# Substitutions in a minibinder against VirB7

The target is the bacterial type IV secretion system putative lipoprotein VirB7.

Target sequence: MKKILMYLVATIALAGCATRQISADQAQPVPTDRVFAFNTAGDGASGQLVVTRDVGAVGGACPLALYIDGTLAAHLRRGESVTLTVPAGSRIVSASFAGKGLCKWGDESAHRREISHMVTAGNKTSIRLALAHDGLIQVSPTAF

Starting binder sequence: NPESQIERDILAFIRQMDLLFRRMVRRYFARVAAGKPDPEADREDPEQYLEQYEEFVRYLRAQQ

Folding the sequences together gives this model.
């Protein structure tokens, strides 16, 4: 019983991310032609949101489309980072695959991931974009 | 260690290519079964599959 449960737990742990986190200062900046919104402050209080995409083999030819409250903000390729100026408050940060052919999986909602993330006025917070072994996108807060 | 990292990347890539190949085949035969040909998808799906391979080769070269 305990040995079987230990194997099940170990199996679940091995199903984690297929990509590796890097810090924003180790990443390449997203070029300006792939930053579509949140590059300047709007009306009201705002904070900085740093979004960094993992390195590694999975999904390399498919950019990730990053959305803030449903507005397309940027396309991130592997190992890229973007700093956005985002209205303060609870924001919905989501990512989905972008690109042609096999990067498009019918309904975009089938492969979108999203979280609620607090943006604090005058502060900087960070988000990690990762890919699991099965190609599922993971969006998570990070200190890096 | 860089060699272990390269090996993990290769294994992850092999798994990804299997998943993409299966998806490409399923998409193709679904169109055939429905009698709804899609020449753009017939062109784009293999092109994207090959692009994943070519991008991975470029990625590995950048690690050297």
């Amino acid at each position: 019983m305990k040995k079987i449960l230990m194997y099940l737990v170990a199996t679940i742990a091995l199903a984690g991310c297929a990509t590796r986190q890097i810090s924003a200062d180790q990443a390449q900046p997203v070029p300006t032609d792939r930053v579509f919104a949140f590059n300047t402050a709007g009306d009201g209080a705002s904070g900085q949101l740093v979004v960094t995409r993992d390195v590694g083999a999975v999904g390399g030819a498919c950019p990730l489309a990053l959305y803030i409250d449903g507005t397309l903000a940027a396309h991130l390729r592997r190992g890229e980072s973007v700093t956005l100026t985002v209205p303060a408050g609870s924001r919905i940060v989501s990512a989905s695959f972008a690109g042609k052919g096999l990067c498009k999986w019918g309904d975009e909602s089938a492969h979108r991931r999203e979280i609620s993330h607090m943006v604090t006025a005058g502060n900087k917070t960070s988000i990690r974009l990762a890919l699991a072994h099965d190609g599922l996108i993971q969006v998570s807060p990070t200190a890096f | 260690n860089p060699e272990s990292q390269i090996e993990r990347d290769i294994l992850a890539f092999i798994r990804q290519m299997d998943l993409l190949f299966r998806r490409m085949v399923r998409r193709y035969f679904a169109r055939v079964a429905a009698g709804k040909p899609d020449p753009e998808a017939d062109r784009e799906d293999p092109e994207q599959y090959l692009e994943q391979y070519e991008e991975f080769v470029r990625y590995l070269r950048a690690q050297q």

All structures, and all gains, losses and neutral effects, are computed rather than measured.

## Arg23Phe

Q: Is the binder substitution Arg23Phe predicted to be affinity-enhancing, affinity-reducing or affinity-neutral?

A: Strongly affinity-reducing, in the prediction. Arg23, on the binder's first helix, rests against target Leu102 and Trp105. Phenylalanine might seem suited to these nonpolar neighbours, yet the variant has no reliable pose, so arginine's reach or polar tip may matter. The starting sequence remains the working design, the best so far and the basis for the next variant.

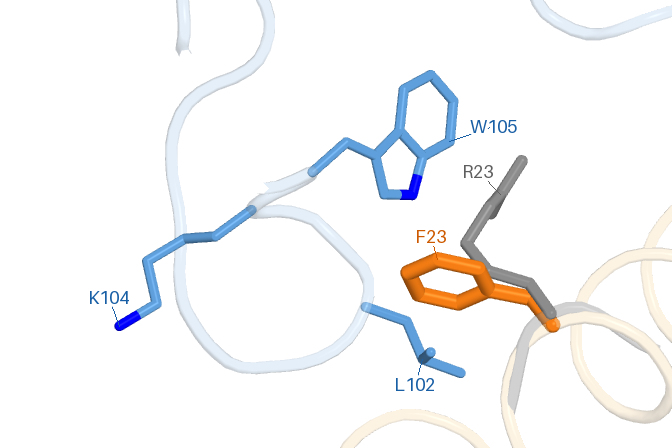
Arg23Phe is overlaid on the earlier pose, with the old side chain gray, the new one orange, and target Leu102, Lys104 and Trp105 blue. Dashes in these pictures mark polar contacts in a single prediction; the text goes by what most predictions agree on, which may be fewer bonds.

## Leu20Ile

Q: How would you characterise the binding outcome of Leu20Ile?

A: Impaired binding is predicted. Leu20, on the first helix, also touches target Leu102. Isoleucine is equally greasy but branches nearer the backbone, which may fit the helix or the contact less well. The variant cannot be placed with confidence, and leucine stays.

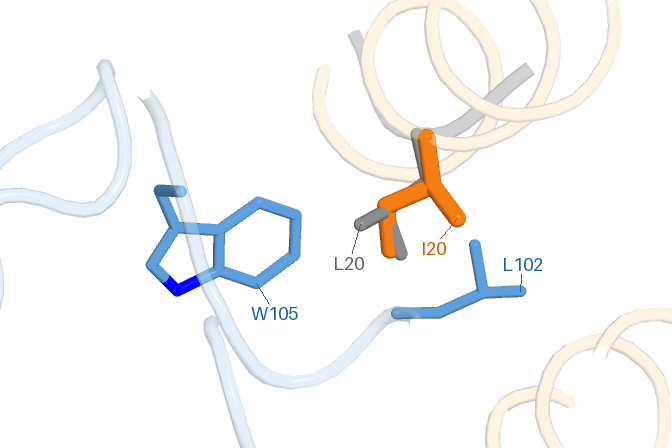
Leu20Ile is shown with target Leu102 and Trp105.

## Glu55Phe

Q: Would you expect Glu55Phe to loosen the binder's hold on the target?

A: Yes, the modelled hold loosens greatly. On the binder's second helix, Glu55 lies against target Gly60 and Ala61 and forms a salt bridge with target Arg78. A bulky, uncharged ring cannot supply that bridge, which may explain why no dependable complex emerges.

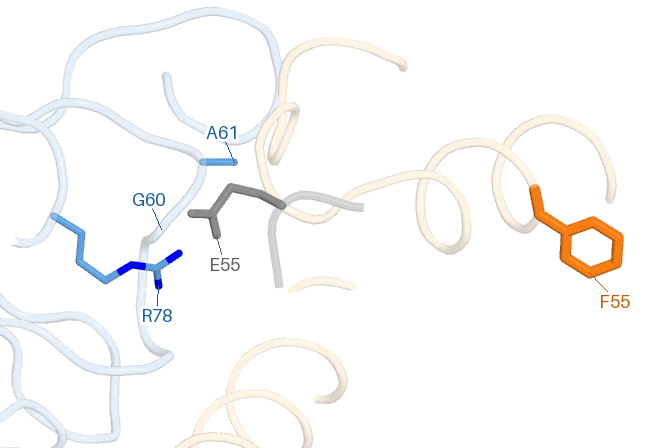
Glu55Phe is overlaid on the earlier pose beside target Gly60, Ala61 and Arg78.

## Met24Phe

Q: With Met24Phe, is binding tightened or loosened?

A: Seemingly neither, as computed. Both side chains reach from the first helix to target Leu102, suggesting that either nonpolar group will serve. Binder Asp9 and Tyr59 pick up contact with target Ala57 without evident benefit, so the working design keeps methionine.

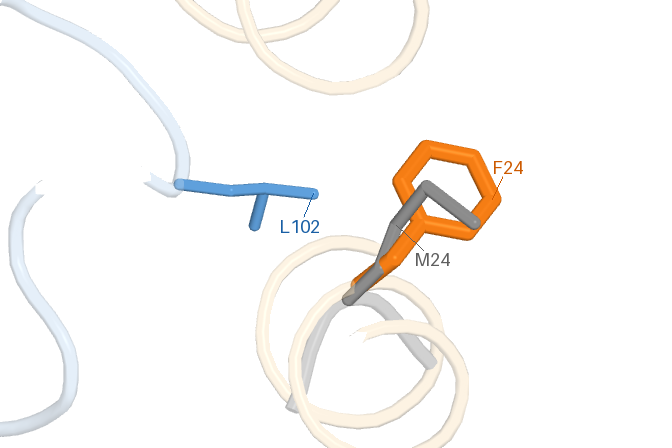
Met24Phe is shown with target Leu102.

## Tyr59Arg

Q: How should the Tyr59Arg variant rank against the working design?

A: Far below it in predicted binding. Tyr59, on the second helix, hydrogen-bonds to target Arg20 and the Gly56 backbone, and leans on target Gly56 and Arg78. The variant's placement is uncertain, but trading the ring for a positive charge near these arginines plausibly costs packing and adds repulsion.

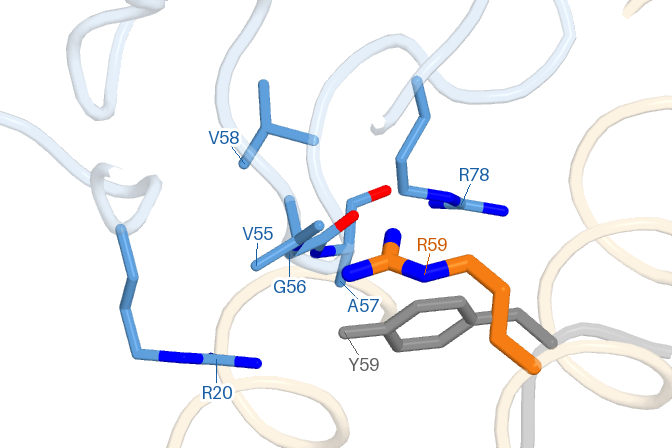
Tyr59Arg is overlaid on the earlier pose near target Arg20, Gly56, Ala57 and Arg78.

## Gln52Tyr

Q: Would you categorise Gln52Tyr as affinity-enhancing, affinity-reducing or affinity-neutral?

A: Affinity-reducing, by prediction. Gln52, on the second helix, touches target Ala61 and hydrogen-bonds to its backbone. Tyrosine may be too large and rigid to reproduce that bond, though there is no trustworthy pose to confirm this.

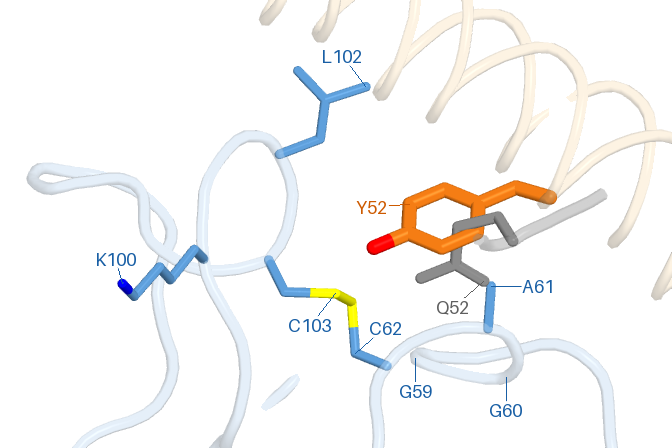
Gln52Tyr is shown with target Gly59, Gly60, Ala61 and Leu102.

## Glu44Leu

Q: What binding outcome would you assign to Glu44Leu?

A: Severely impaired binding is predicted. Glu44, early in the second helix, lies against target Lys100. Leucine removes a negative charge beside that lysine and probably suits the polar surroundings poorly. The variant finds no convincing position on the target.

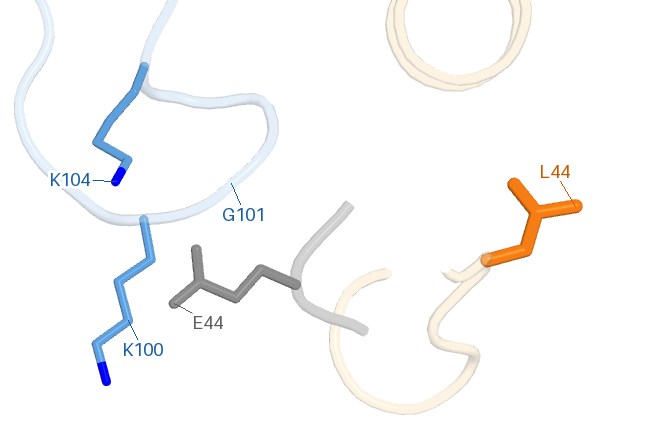
Glu44Leu is overlaid on the earlier pose beside target Lys100, Gly101 and Lys104.

## Asp45Glu and Phe56Met

Q: Would you expect Asp45Glu with Phe56Met to loosen the binder's hold?

A: Yes, the predicted hold loosens. From the second helix, Asp45 touches target Leu102 and Phe56 touches target Ala57. Lengthening the acid or replacing the ring with a flexible chain could disturb the fit, but the new contacts are uncertain and neither substitution can be singled out.

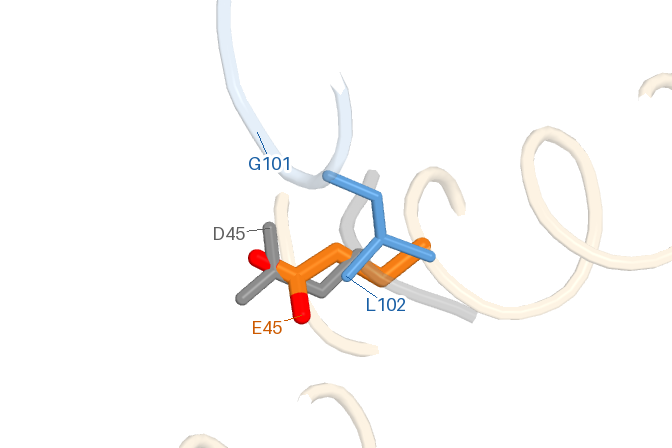
Asp45Glu is shown with target Gly101 and Leu102.

## Asp9Asn and Tyr49Leu

Q: With Asp9Asn and Tyr49Leu, is binding tightened or loosened?

A: Greatly loosened, by the look of the prediction. Asp9, on the first helix, forms a salt bridge with target Arg20, while Tyr49, on the second, meets target Leu102. The variant lacks both the charge and the ring and has no reliable pose. Either loss could be responsible.

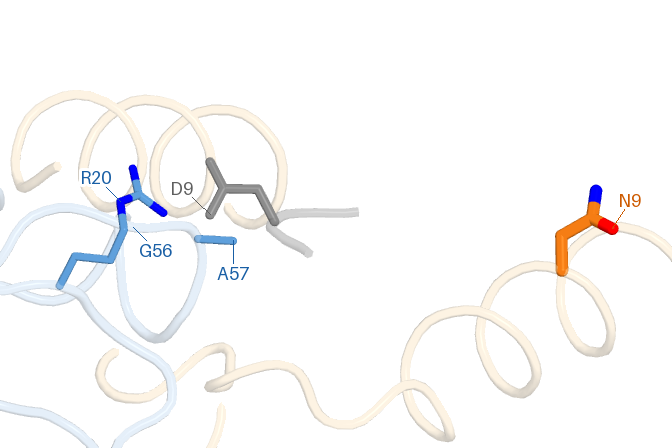
Asp9Asn is overlaid on the earlier pose near target Arg20, Gly56 and Ala57.

## Glu55Gln

Q: Where should the Glu55Gln variant rank against the working design?

A: Below it in computed binding. Glutamine keeps roughly the shape of binder Glu55 but cannot form its salt bridge with target Arg78, and the bound arrangement becomes uncertain. This suggests that the charge itself matters. The loss is milder than with phenylalanine, perhaps because size and polarity are preserved.

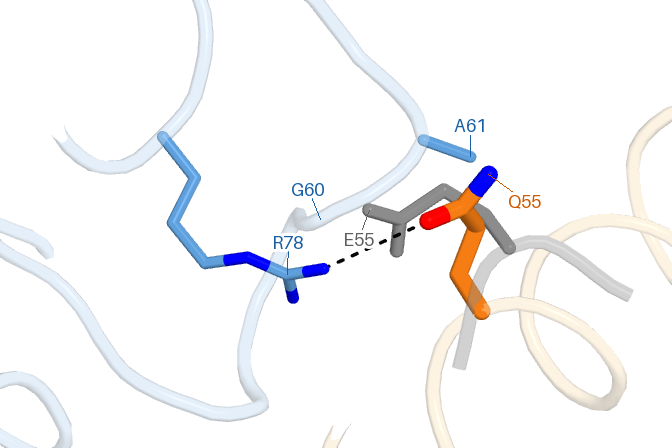
Glu55Gln is shown with target Gly60, Ala61 and Arg78.

## Asp45Ser and Glu55Tyr

Q: Is Asp45Ser with Glu55Tyr affinity-enhancing, affinity-reducing or affinity-neutral?

A: Strongly affinity-reducing, as modelled, with no dependable pose. Serine at binder position 45 offers target Leu102 less surface, and tyrosine at 55 removes the charge facing target Arg78. The result fits the earlier losses at 55, although the serine may contribute.

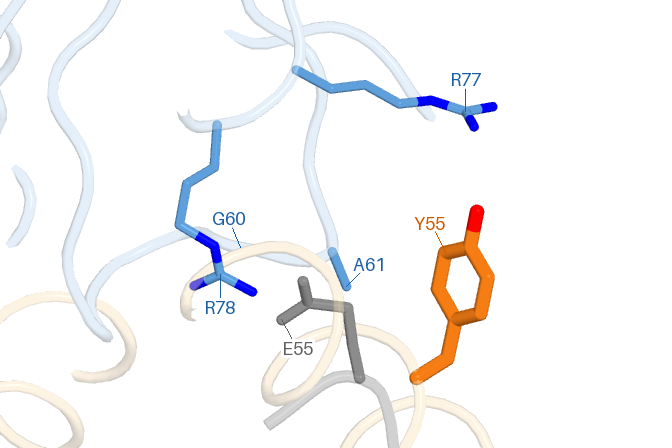
Glu55Tyr is overlaid on the earlier pose beside target Gly60, Ala61, Arg77 and Arg78.

## Gln16Tyr

Q: How would you characterise the binding outcome of Gln16Tyr?

A: Greatly improved binding is predicted. Gln16, on the first helix, touches target Val58 and hydrogen-bonds to the Gly59 backbone. Tyrosine gives up the bond and lies against both residues, probably because glycine leaves room for a flat ring to cover the backbone.

Elsewhere, binder Asp9 gains contact with target Ala57 and binder Leu19 with target Trp105, while binder Arg23 stops packing against target Leu102. This variant becomes the working design.

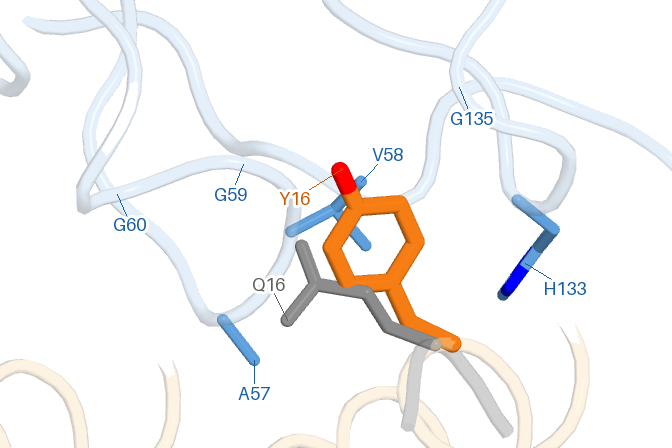
Gln16Tyr is shown with target Val58, Gly59 and His133.

## Ala12Leu and Glu44Leu

Q: Would you expect Ala12Leu with Glu44Leu to loosen the binder's hold?

A: Yes, the computed hold loosens sharply. Ala12, on the first helix, only grazes target Ala57, Val58 and His133, and binder Glu44 now just brushes target Lys100 and Gly101. These light contacts explain little, and the variant cannot be placed reliably. Glu44Leu is damaging alone in the starting design, so Ala12Leu need not be to blame.

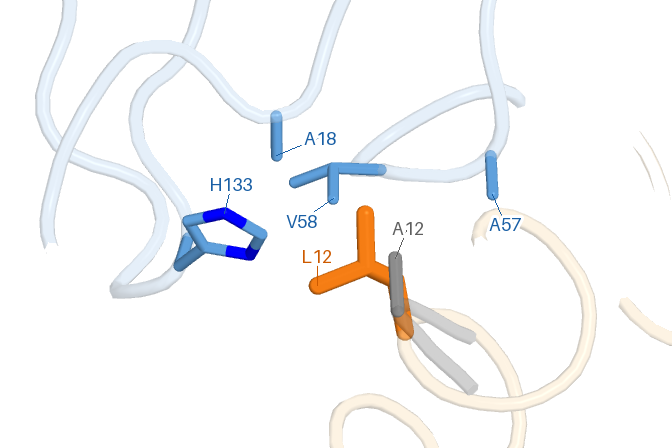
Ala12Leu is overlaid on the earlier pose near target Ala18, Ala57, Val58 and His133.

## Gln5Trp and Gln52Ile

Q: With Gln5Trp and Gln52Ile, is binding tightened or loosened?

A: Much loosened, going by the prediction. Gln5, on the first helix, rests against target Arg20, where tryptophan would add considerable bulk. Isoleucine cannot replace the side-chain hydrogen bond from binder Gln52 to target Ala61. No credible pose emerges, and the effects cannot be separated.

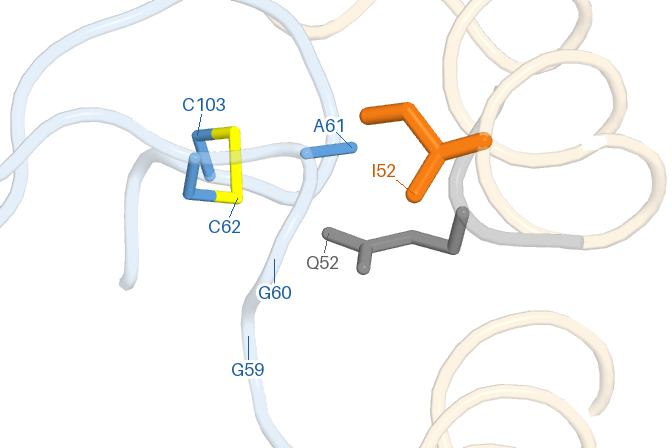
Gln52Ile is overlaid on the earlier pose beside target Gly59, Gly60 and Ala61.

## Arg23Pro

Q: How should the Arg23Pro variant rank against the working design?

A: Far below it in predicted binding. Binder Arg23 now hydrogen-bonds to the backbone of target Leu102 and Lys104 and lies against Trp105. Proline cannot make those bonds and may kink the helix. As with phenylalanine, the pose is unresolved, consistent with a need for arginine's long, hydrogen-bonding side chain.

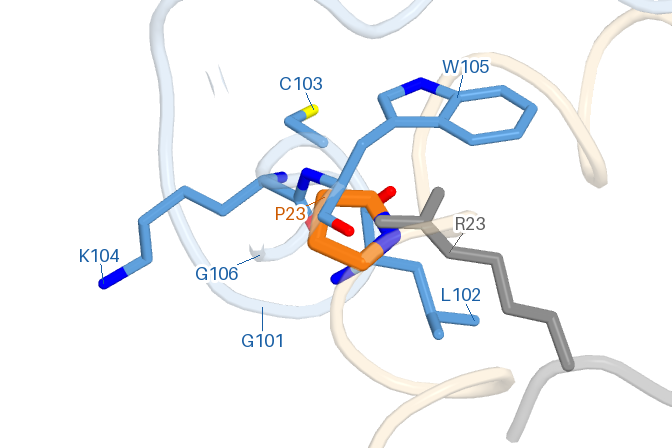
Arg23Pro is overlaid on the earlier pose near target Leu102, Lys104 and Trp105.

## Leu11Glu and Gln52Glu

Q: Would you categorise Leu11Glu with Gln52Glu as affinity-enhancing, affinity-reducing or affinity-neutral?

A: Affinity-enhancing, as computed. Position 11, on the first helix, has no lasting target contact before or after. Where binder Gln52 bonds to the backbone of target Ala61, Glu52 bonds to that of Gly59, Gly60 and Ala61 and adds packing against Gly59. A carboxylate is well suited to a loop's exposed NH groups, making Glu52 the likelier contributor, though it is not tested alone.

Binder Arg23 regains packing with target Leu102 and adds a salt bridge with target Glu108. Binder Leu20 loses contact with target Leu102, and binder Tyr59 loses its bond to target Gly56. Both substitutions join Tyr16 in the working design.

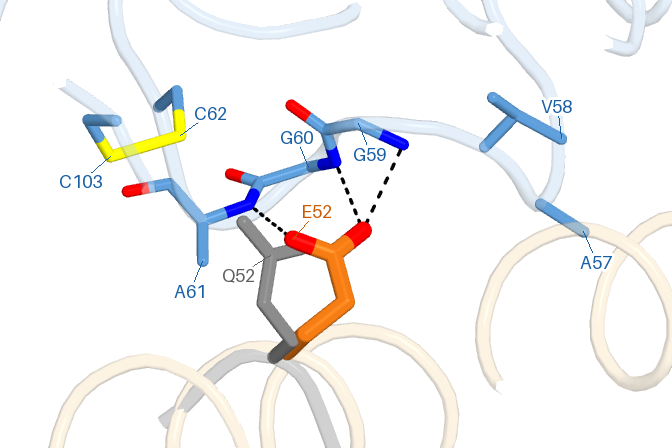
Gln52Glu is shown with target Gly59, Gly60 and Ala61.

## Phe13Ala and Glu44Gln

Q: What binding outcome would you assign to Phe13Ala with Glu44Gln?

A: Impaired binding is predicted. Binder Glu44 now touches target Lys100, bonds to the Gly101 backbone and forms a salt bridge with Lys104, whereas glutamine merely skims Lys100 and Gly101. Position 13, on the first helix, hardly meets the target either way, though its ring may support the binder's fold.

Binder Arg23 and Asp45 also lose some contact, while binder Leu20 reaches target Trp105. The missing charge is a plausible cause, but Phe13Ala may share the blame. Neither is kept.

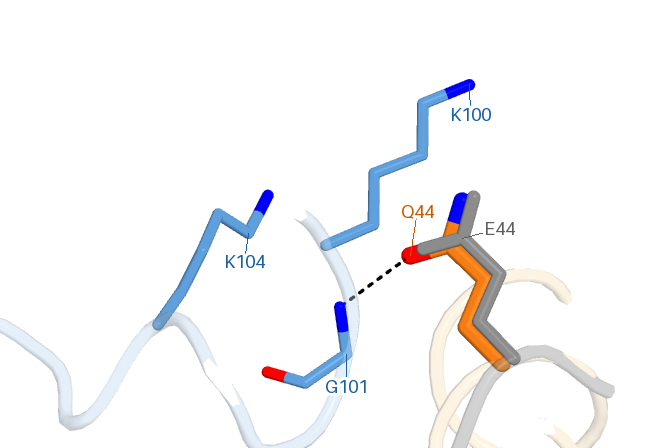
Glu44Gln is shown with target Lys100, Gly101 and Lys104.

## Phe56Ile

Q: Would you expect Phe56Ile to loosen the binder's hold?

A: Yes, the modelled hold loosens greatly. Binder Phe56 covers target Ala57, and the isoleucine variant has no reliable placement. Being hydrophobic is apparently not enough: the ring's reach or flat face may be needed, which also fits the loss in the earlier pair containing Phe56Met.

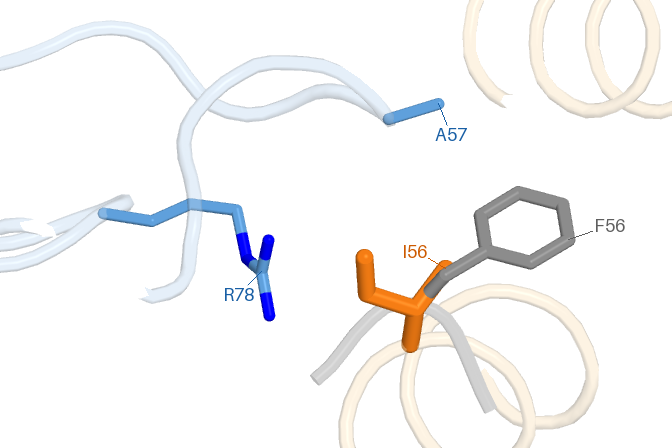
Phe56Ile is overlaid on the earlier pose beside target Ala57 and Arg78.

## Gln48Ser

Q: With Gln48Ser, is binding tightened or loosened?

A: Tightened, by the look of the prediction. Gln48, on the second helix, bonds to the backbone of target Ala61 and touches Leu102 and Cys103. Serine instead bonds to the target's Leu102 backbone, and binder Glu55 loses contact with target Ala61. The contacts alone do not explain the gain, though a short side chain may give up less freedom on binding. Ser48 is carried forward.

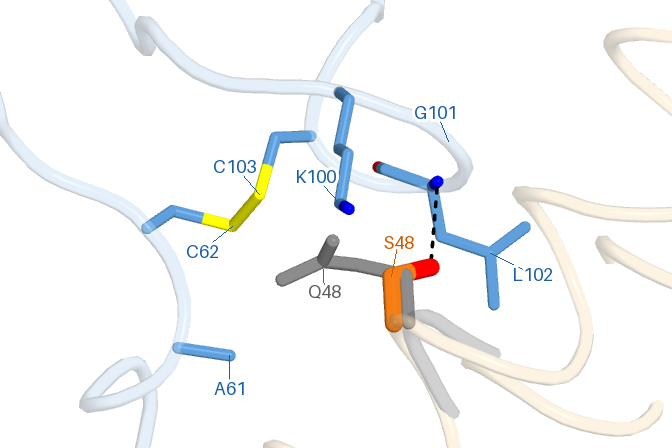
Gln48Ser is shown with target Ala61, Leu102 and Cys103.

## The resulting design

The best design overall carries Leu11Glu, Gln16Tyr, Gln48Ser and Gln52Glu, and its predicted binding is far better than that of the start.

Final binder sequence: NPESQIERDIEAFIRYMDLLFRRMVRRYFARVAAGKPDPEADREDPESYLEEYEEFVRYLRAQQ

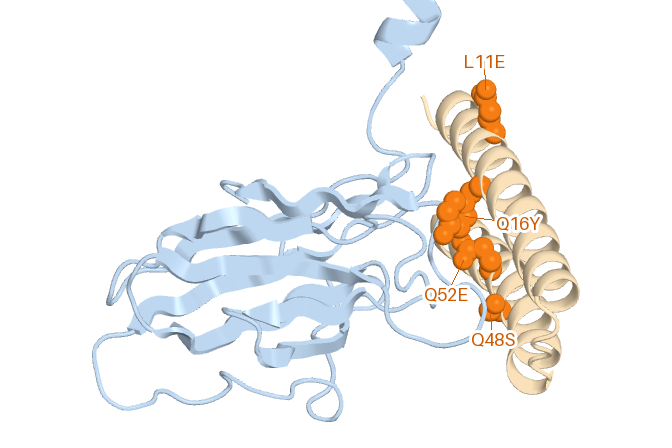
The whole complex shows the target in pale blue and the binder in pale orange, with side chains that differ from the start as orange spheres.

## What this target wants from a binder

Along the target's glycine-rich loop from Val55 to Ala61, the predictions favor aromatic rings at binder positions 16, 56 and 59, and a backbone hydrogen-bond acceptor at 52, where glutamate does best, in company with Glu11.

Around target Leu102, they favor packing from binder Met24, Asp45 and Tyr49, with phenylalanine tolerated at 24 and a small, polar serine at 48. Binder Arg23 combines backbone bonds, packing against target Trp105 and a salt bridge with target Glu108.

They also favor acids facing the target's basic residues: binder Asp9, Glu44 and Glu55 pair with target Arg20, Lys104 and Arg78, respectively. The evidence at binder positions 9, 45 and 49 is less direct, since they change only in pairs.

The predictions argue against neutralising those acids, replacing Arg23 with phenylalanine or proline, putting isoleucine at 20 or 56, placing a bulky or nonpolar side chain at 52, and bringing a positive charge to 59.